# Designing a minibinder against holo-[acyl-carrier-protein] synthase

The target is holo-[acyl-carrier-protein] synthase.

Target sequence: MIVGLGTDIVEIERIEQKVPQAGDHEALAKCRLAKRVLTESEMAIFVASSKPGRYLAKRFAAKEAAAKALGTGIGRGVSFQHIEISNDANGAPQVNFSGGAAERLALLSGVRGHLSIADEKHYATATVILES

Starting binder sequence: QEEDDDDDDDDDEEEERRKILRLMAKQLQFALNVAKKSGDPGDYKFIIKLAPELVRIEYKIFR

Predicted structure:
């Protein structure tokens, strides 16, 4: 049973203009937007990425979509840090909830999330579906 | 390019619209696949709500 659904779209250039060049690991680790949006494990991937701006844009869209699916958006006890995007052994994206996001998911009787991320040259979009 | 009366700016905007629509179609297909696997007919009520949200996003971008 679906208990929540959210979608978001982001213009990649809007994110990229705030992100240092690929390979500048010290500057990437200090990126203020990345520190606000990414978890510690995601930050390690971001710093090592060949396309850090696109990585961040996809995570931003995915986390905005996840928060919309929870019914709150980012805020009201749900932060970017409560939502972590990883990949399974086949490379498929997975969404995991902690803190206030996990509390919100439990209020919806949700037990798992489904995540789709898609991008083109200029845009990244994500959809999150919460299932009981 | 052949000699046409078409406006190149309109063609660029139309191509950008096509890219956005393809992204939206991928998200709608994803949601339909989840509802199909769940086997709960009530799940399609959520899918119906997704379509107007995607249209609203497109409208916001292209005003």
């Amino acid at each position: 049973m679906i208990v929540g659904l959210g979608t978001d779209i982001v213009e990649i250039e809007r994110i990229e203009q705030k992100v240092p060049q690929a390979g500048d690991h010290e500057a990437l680790a200090k990126c203020r937007l990345a520190k606000r949006v990414l978890t510690e494990s995601e930050m390690a991937i971001f710093v090592a990425s060949s396309k850090p701006g696109r990585y961040l844009a996809k995570r931003f869209a995915a986390k905005e979509a996840a928060a919309k699916a929870l019914g709150t958006g980012i805020g009201r006890g749900v932060s970017f840090q409560h939502i972590e995007i990883s990949n399974d052994a086949n490379g498929a994206p997975q969404v995991n909830f902690s803190g206030g996001a996990a509390e919100r998911l439990a209020l919806l009787s949700g037990v798992r999330g489904h995540l789709s991320i898609a991008d083109e040259k200029h845009y990244a979009t994500a959809t999150v579906i919460l299932e009981s | 390019q052949e000699e046409d009366d078409d406006d190149d700016d309109d063609d660029d905007e139309e191509e950008e619209r096509r890219k956005i629509l393809r992204l939206m179609a991928k998200q709608l297909q994803f949601a339909l696949n989840v509802a199909k696997k769940s086997g709960d007919p009530g799940d399609y009520k959520f899918i119906i709500k997704l379509a107007p949200e995607l249209v609203r996003i497109e409208y916001k971008i292209f005003r």

All structures and effects on binding are computed, not measured, and reflect how a structure prediction model judges the interface.

## Round 1: glutamine 27 to asparagine, aspartate 43 to methionine

Changing binder glutamine 27 to asparagine in helix 1 and aspartate 43 to methionine in helix 2 is computed to be unfavorable. The first change shortens an amide side chain and the second removes a charge. Neither the starting binder nor the variant docks reliably, so no contacts explain the result. The starting sequence remains the working design.

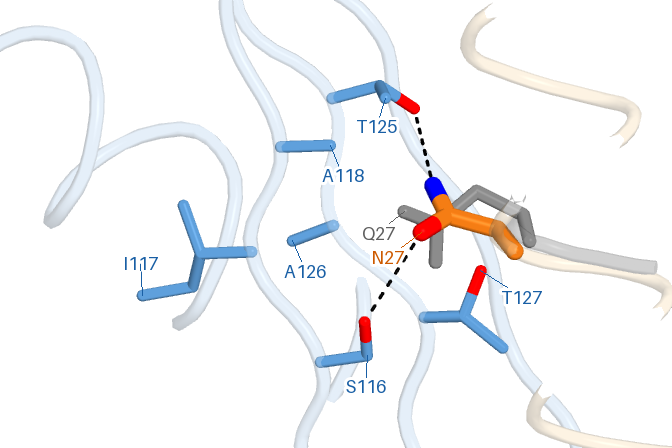
Glutamine 27 to asparagine near target Ser116, Thr125 and Thr127, with the old side chain gray, the new one orange and target residues blue. The close-ups each come from a single predicted structure, whose polar contacts are dashed; the discussion ignores those that don't recur across predictions.

## Round 2: glutamate 53 to isoleucine

With glutamate 53 to isoleucine in binder helix 2, predicted binding is stronger. The binder now adopts a defined pose, although Ile53 only grazes Thr7 on a target strand. So light a contact hardly accounts for the gain; removing a charge may make it easier for this helix to lie against the target. Ile53 enters the working design.

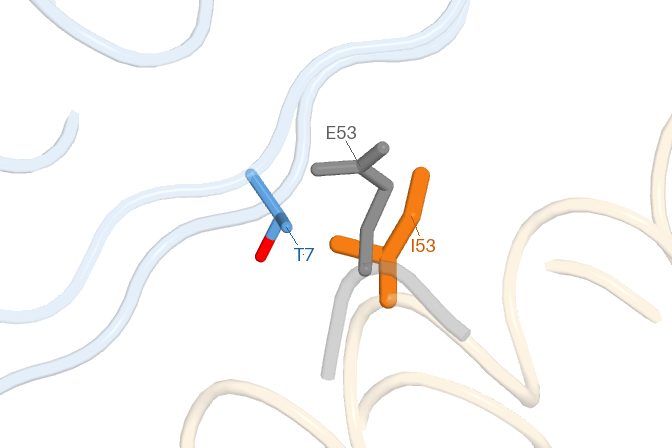
Glutamate 53 to isoleucine, shown with target Thr7.

## Round 3: leucine 23 to alanine, isoleucine 47 to methionine

Together, leucine 23 to alanine in binder helix 1 and isoleucine 47 to methionine in helix 2 are predicted to impair binding. In the working design, Leu23 rests on target Ala118, Asp119, Glu120 and Thr125, while Ile47 meets target Ile2. The variant's placement is uncertain. Alanine gives up nonpolar surface and methionine is more flexible than isoleucine, so either could be responsible. Both are discarded.

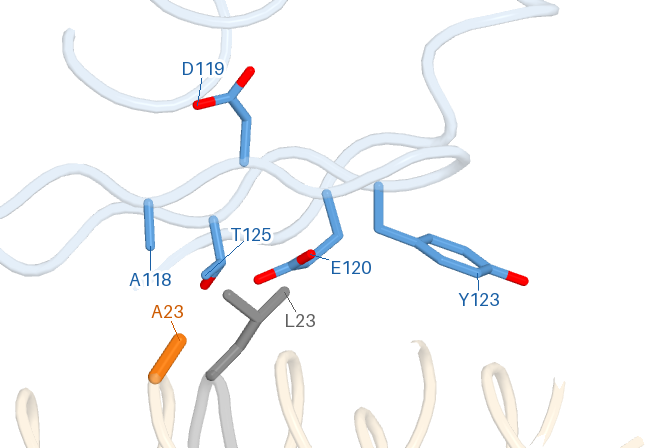
Leucine 23 to alanine, shown with target Ala118, Asp119, Glu120 and Thr125.

## Round 4: glutamine 27 to proline

Changing glutamine 27 to proline is predicted to be deleterious. From binder helix 1, Gln27 hydrogen-bonds to target Ser116 and to both the side chain and backbone of Thr127, while lying against Thr125 and Thr127. Proline cannot supply these side-chain bonds and tends to kink a helix, which may explain why the variant has no dependable pose. Gln27 stays.

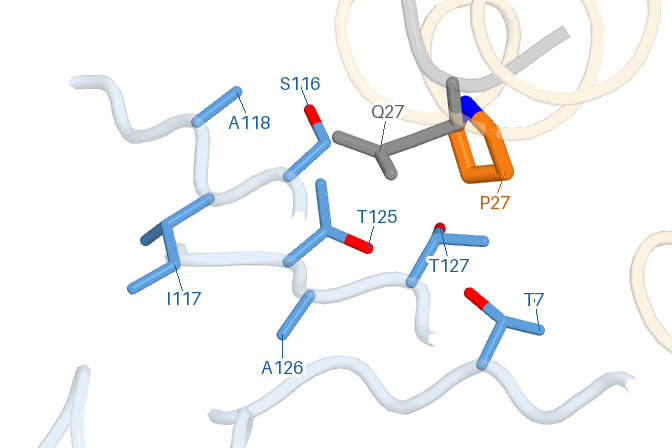
Glutamine 27 to proline, shown with target Ser116, Thr125 and Thr127.

## Round 5: glutamate 16 to arginine

Glutamate 16 to arginine, in binder helix 1, is predicted to be neutral. Glu16 touches target His122 and sits near the like charge of target Glu120. Arginine keeps the His122 contact, removes the charge conflict and hydrogen-bonds to target Tyr123. Why these apparent advantages bring no net gain is unclear. The working design keeps Glu16.

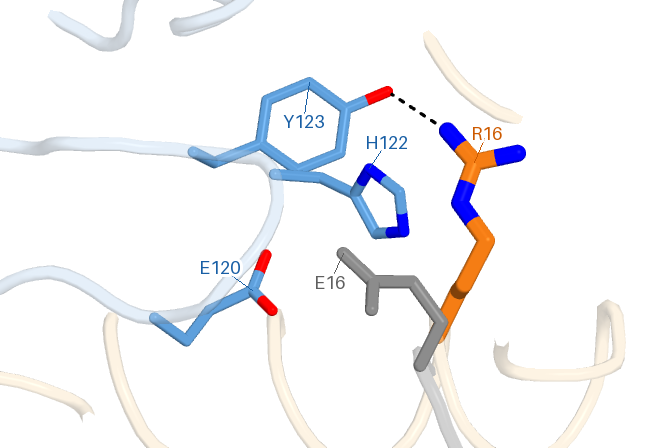
Glutamate 16 to arginine, shown with target Glu120, His122 and Tyr123.

## Round 6: glutamine 27 to phenylalanine

When binder glutamine 27 changes to phenylalanine, predicted affinity decreases sharply. The variant cannot be placed reliably on the target. A bulky ring probably fits poorly where the helix 1 amide sits, and it offers no hydrogen-bonding partner to target Ser116 or Thr127. The change is dropped.

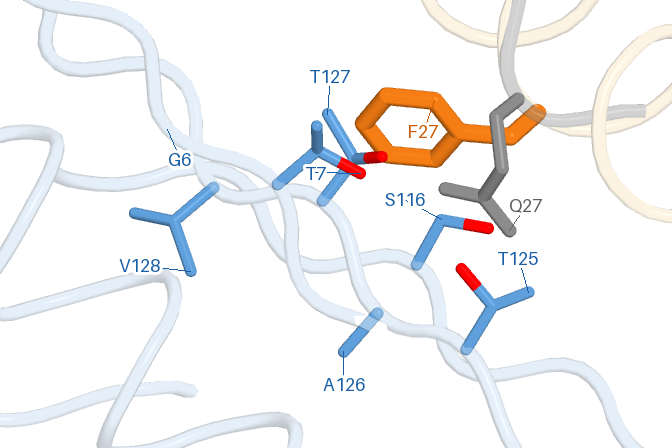
Glutamine 27 to phenylalanine, with the variant laid onto the earlier design's pose beside target Ser116, Thr125 and Thr127.

## Round 7: glutamine 27 to asparagine

On its own, glutamine 27 to asparagine in binder helix 1 is computed to be unfavorable. Asparagine retains the amide but is one methylene shorter, and the variant lacks a well-defined pose. Reaching target Ser116 and Thr127 together appears to require glutamine's length as well as its chemistry. Gln27 is retained.

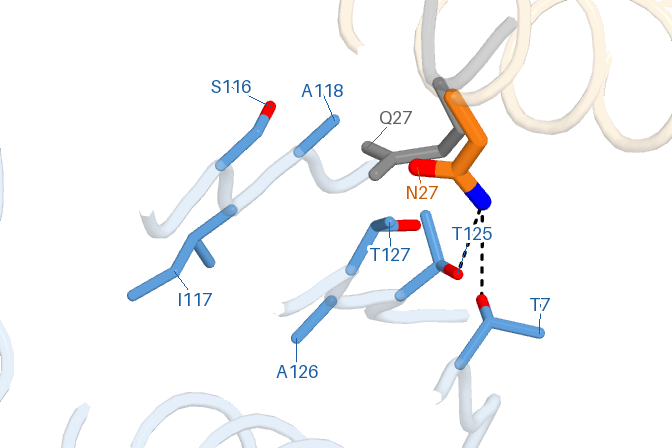
Glutamine 27 to asparagine, shown with target Ser116, Thr125 and Thr127.

## Round 8: alanine 31 to isoleucine

With alanine 31 to isoleucine in binder helix 1, predicted binding is weaker. Ala31 just brushes target Ile129, and enlarging it leaves the docking uncertain. A light contact need not mean a cavity waiting to be filled: the branched side chain may crowd the target or the binder's own core. Alanine stays.

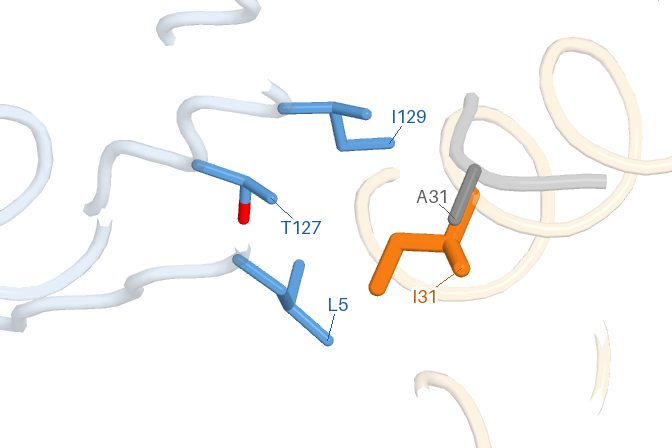
Alanine 31 to isoleucine, shown with target Leu5, Thr127 and Ile129.

## Round 9: lysine 19 to glutamine, phenylalanine 46 to valine

Lysine 19 to glutamine in binder helix 1, combined with phenylalanine 46 to valine in helix 2, is predicted to improve binding greatly. Lys19 lies against Glu120 in a target loop. Gln19 keeps that contact, extends to His122 and hydrogen-bonds to its backbone. Phe46 spreads over target Ile2, Val3, Gly4 and Leu5, whereas the smaller Val46 touches only Ile2 and Leu5.

Elsewhere, binder Arg22 forms a salt bridge with target Glu120, and binder Glu16 is no longer close to that charge and hydrogen-bonds to target Tyr123. The helices may be seating better as a whole, but neither change can be credited alone. Both join the working design.

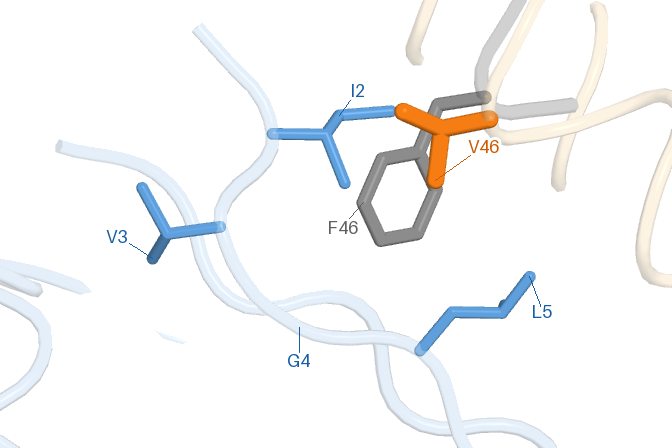
Phenylalanine 46 to valine, shown with target Ile2, Val3, Gly4 and Leu5.

## Round 10: aspartate 43 to glutamine

Predicted affinity decreases when aspartate 43, in binder helix 2, changes to glutamine. Asp43 nestles against target Met1 and Ile2 and hydrogen-bonds to the Ile2 backbone. Gln43 makes no lasting contact, and new packing between binder Gln27 and target Ala126 does not compensate. The short carboxylate seems better placed to hold the target's N-terminus, and it is kept.

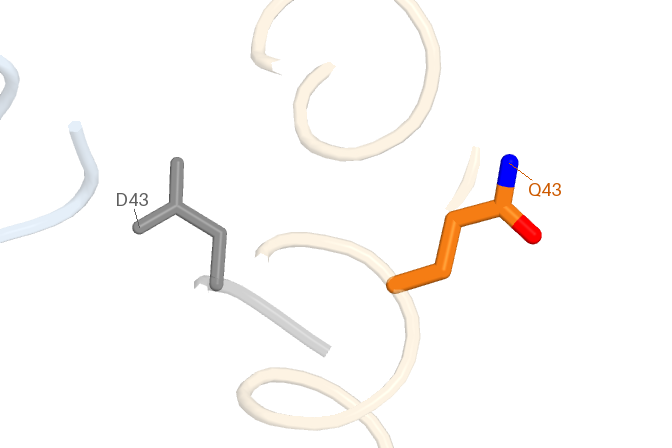
Aspartate 43 to glutamine, with the old binder laid onto the new pose and no target residue close enough to be drawn.

## Round 11: isoleucine 20 to phenylalanine

Isoleucine 20 to phenylalanine in binder helix 1 leaves predicted binding essentially unchanged. Ile20 leans on target Tyr123, while Phe20 meets target Ile9 instead, and binder Gln19 gains a hydrogen bond to the backbone of target Lys121. One hydrophobic contact appears to be traded for another. The working design keeps Ile20.

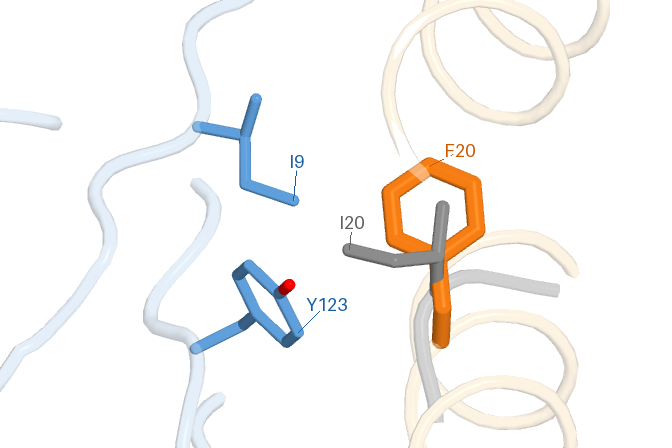
Isoleucine 20 to phenylalanine, shown with target Ile9 and Tyr123.

## Round 12: phenylalanine 30 to leucine

Changing phenylalanine 30 to leucine in binder helix 1 is predicted to be strongly deleterious. Phe30 covers target His114, Leu115, Ser116, Thr127 and Ile129, spanning neighboring strands, and the leucine variant no longer settles into a clear pose. Leucine is also hydrophobic, so the ring's size and flat shape are probably what matter. Phe30 remains.

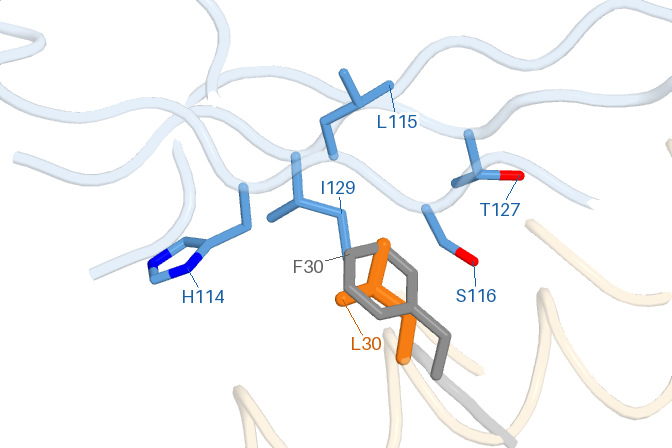
Phenylalanine 30 to leucine, shown with target His114, Leu115, Ser116, Thr127 and Ile129.

## Round 13: glutamate 16 to arginine

In the present working design, glutamate 16 to arginine is predicted to be beneficial. Glu16, in binder helix 1, touches and hydrogen-bonds to target Tyr123. Arg16 does both with His122 as well as Tyr123, and forms salt bridges with target Glu11 and Glu13. Binder Gln19 also comes to rest on Tyr123.

The same change is computed to be neutral in round 5, where those salt bridges are absent. The round 9 changes may have brought the long, positive side chain within reach of the acidic pair. Arg16 is carried forward.

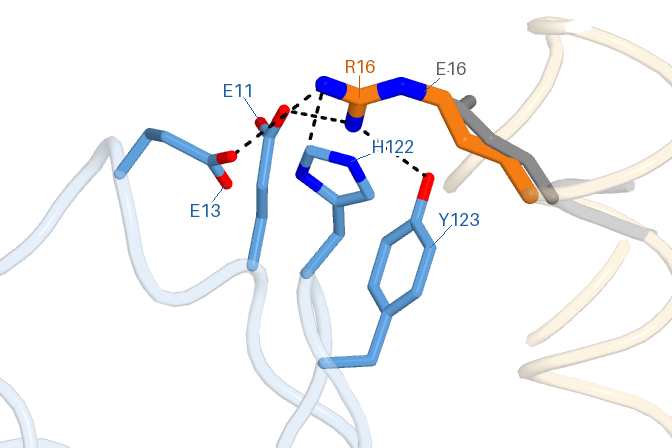
Glutamate 16 to arginine, shown with target Glu11, Glu13, His122 and Tyr123.

## Round 14: isoleucine 20 to valine

Isoleucine 20 to valine, in binder helix 1, is computed to be favorable. Ile20 now contacts target Ile9 and Tyr123. Val20 keeps only Tyr123, and binder Gln19 loses its packing on that ring. These losses do not explain the gain, and simple crowding is doubtful because the larger phenylalanine is tolerated in round 11. Val20 enters the working design.

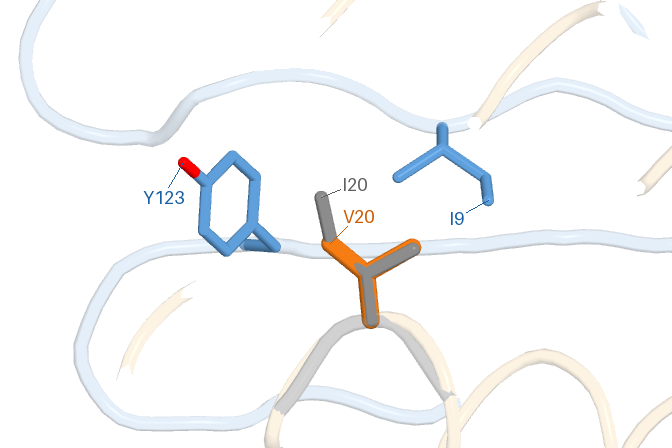
Isoleucine 20 to valine, shown with target Ile9 and Tyr123.

## Round 15: leucine 50 to alanine

With leucine 50 to alanine in binder helix 2, predicted binding is much weaker. Leu50 bridges target Leu5, Thr7 and Thr127, but alanine reaches only Leu5. The truncation probably leaves a gap over the threonines, and a new contact between binder Val20 and target Ile9 does not offset it. Leu50 is retained.

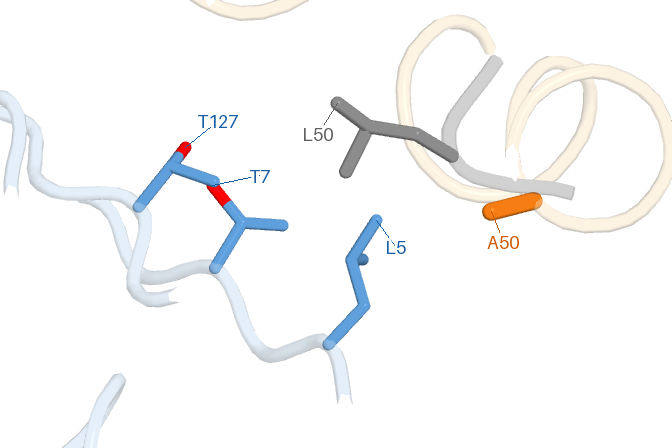
Leucine 50 to alanine, shown with target Leu5, Thr7 and Thr127.

## Round 16: aspartate 12 to valine, glutamate 15 to tyrosine

Aspartate 12 to valine and glutamate 15 to tyrosine, both in binder helix 1, are together predicted to be neutral. Position 12 loses its faint contact with target His122, while position 15, previously without a stable partner, now lies against that histidine. Binder Gln19 gains packing on target Tyr123 and a hydrogen bond to the target's Lys121 backbone. Extra contact at this rim seems to add little, though opposing effects could cancel. Neither change is kept.

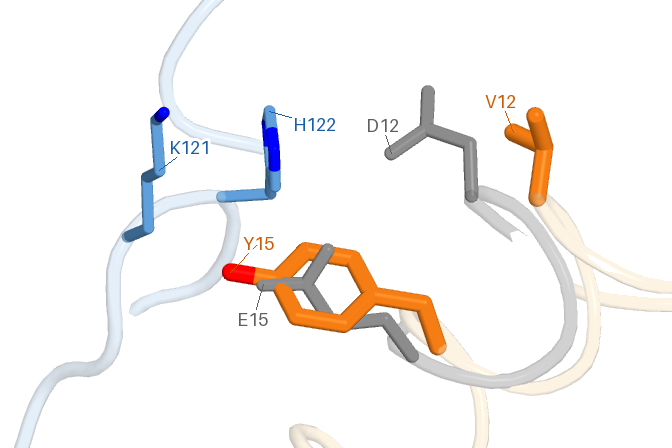
Aspartate 12 to valine and glutamate 15 to tyrosine, shown with target Lys121 and His122.

## Round 17: glutamine 27 to asparagine, lysine 49 to arginine

Pairing glutamine 27 to asparagine in binder helix 1 with lysine 49 to arginine in helix 2 is predicted to impair binding severely. Asn27 hydrogen-bonds to target Thr7, Thr125 and Thr127, but loses glutamine's packing and its bonds to Ser116 and the Thr127 backbone. Neither residue at position 49 engages the target consistently. Round 7 makes the shorter amide the likelier cause, although an effect of Arg49 cannot be excluded. Both are discarded.

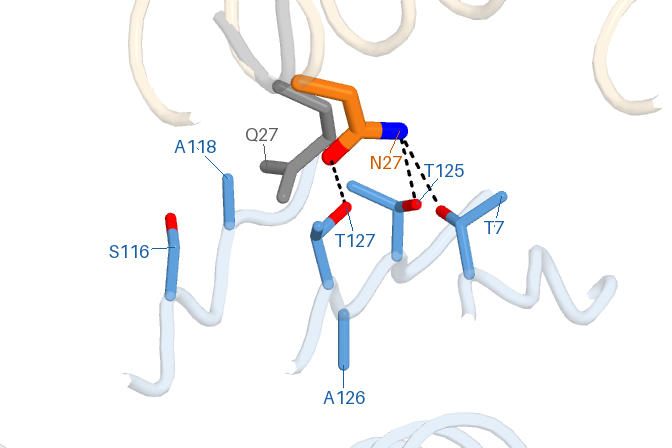
Glutamine 27 to asparagine, shown with target Thr7, Ser116, Thr125 and Thr127.

## The final design

The best design overall is the one from round 14, carrying Arg16, Gln19, Val20, Val46 and Ile53. Its interface is modelled with confidence, and its predicted binding is far stronger than that of the starting binder.

Final binder sequence: QEEDDDDDDDDDEEERRRQVLRLMAKQLQFALNVAKKSGDPGDYKVIIKLAPILVRIEYKIFR

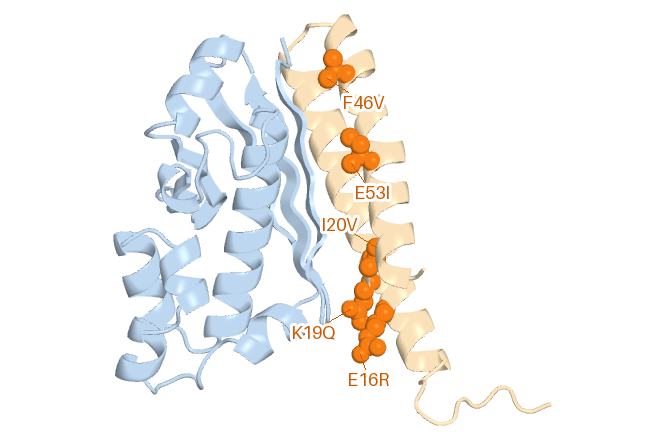
The whole final complex, with the target pale blue, the binder pale orange and the side chains that differ from the start as orange spheres.

## What this target wants from a binder

The predictions favor two helices laid across the target's strands. On binder helix 1, position 27 calls for glutamine, whose amide reaches target Ser116 and Thr127, and position 30 for a broad aromatic ring over target His114 to Ser116, Thr127 and Ile129. Binder Leu23 and Val34 extend the nonpolar packing on either side.

On helix 2, the predictions favor a full-sized leucine at position 50, over target Leu5, Thr7 and Thr127, and isoleucine over glutamate at 53. Binder Val46, Ile47, Leu54, Ile57 and Ile61 form a hydrophobic stripe running from target Ile2 to Ile9 and Tyr123. Aspartate at 43 holds the target's N-terminus and is preferred to glutamine, despite the nearby negative charge of target Glu131.

Around the target's Glu120 to Tyr123 segment, the favored arrangement uses binder Gln19 for a backbone hydrogen bond, Arg22 for a salt bridge, and Arg16 and Val20 for packing. Arg16's advantage depends on the surrounding sequence, and its salt bridges are absent from the final model.

The predictions argue against asparagine, proline or phenylalanine at binder position 27, smaller side chains at 30 or 50, and added bulk at 31.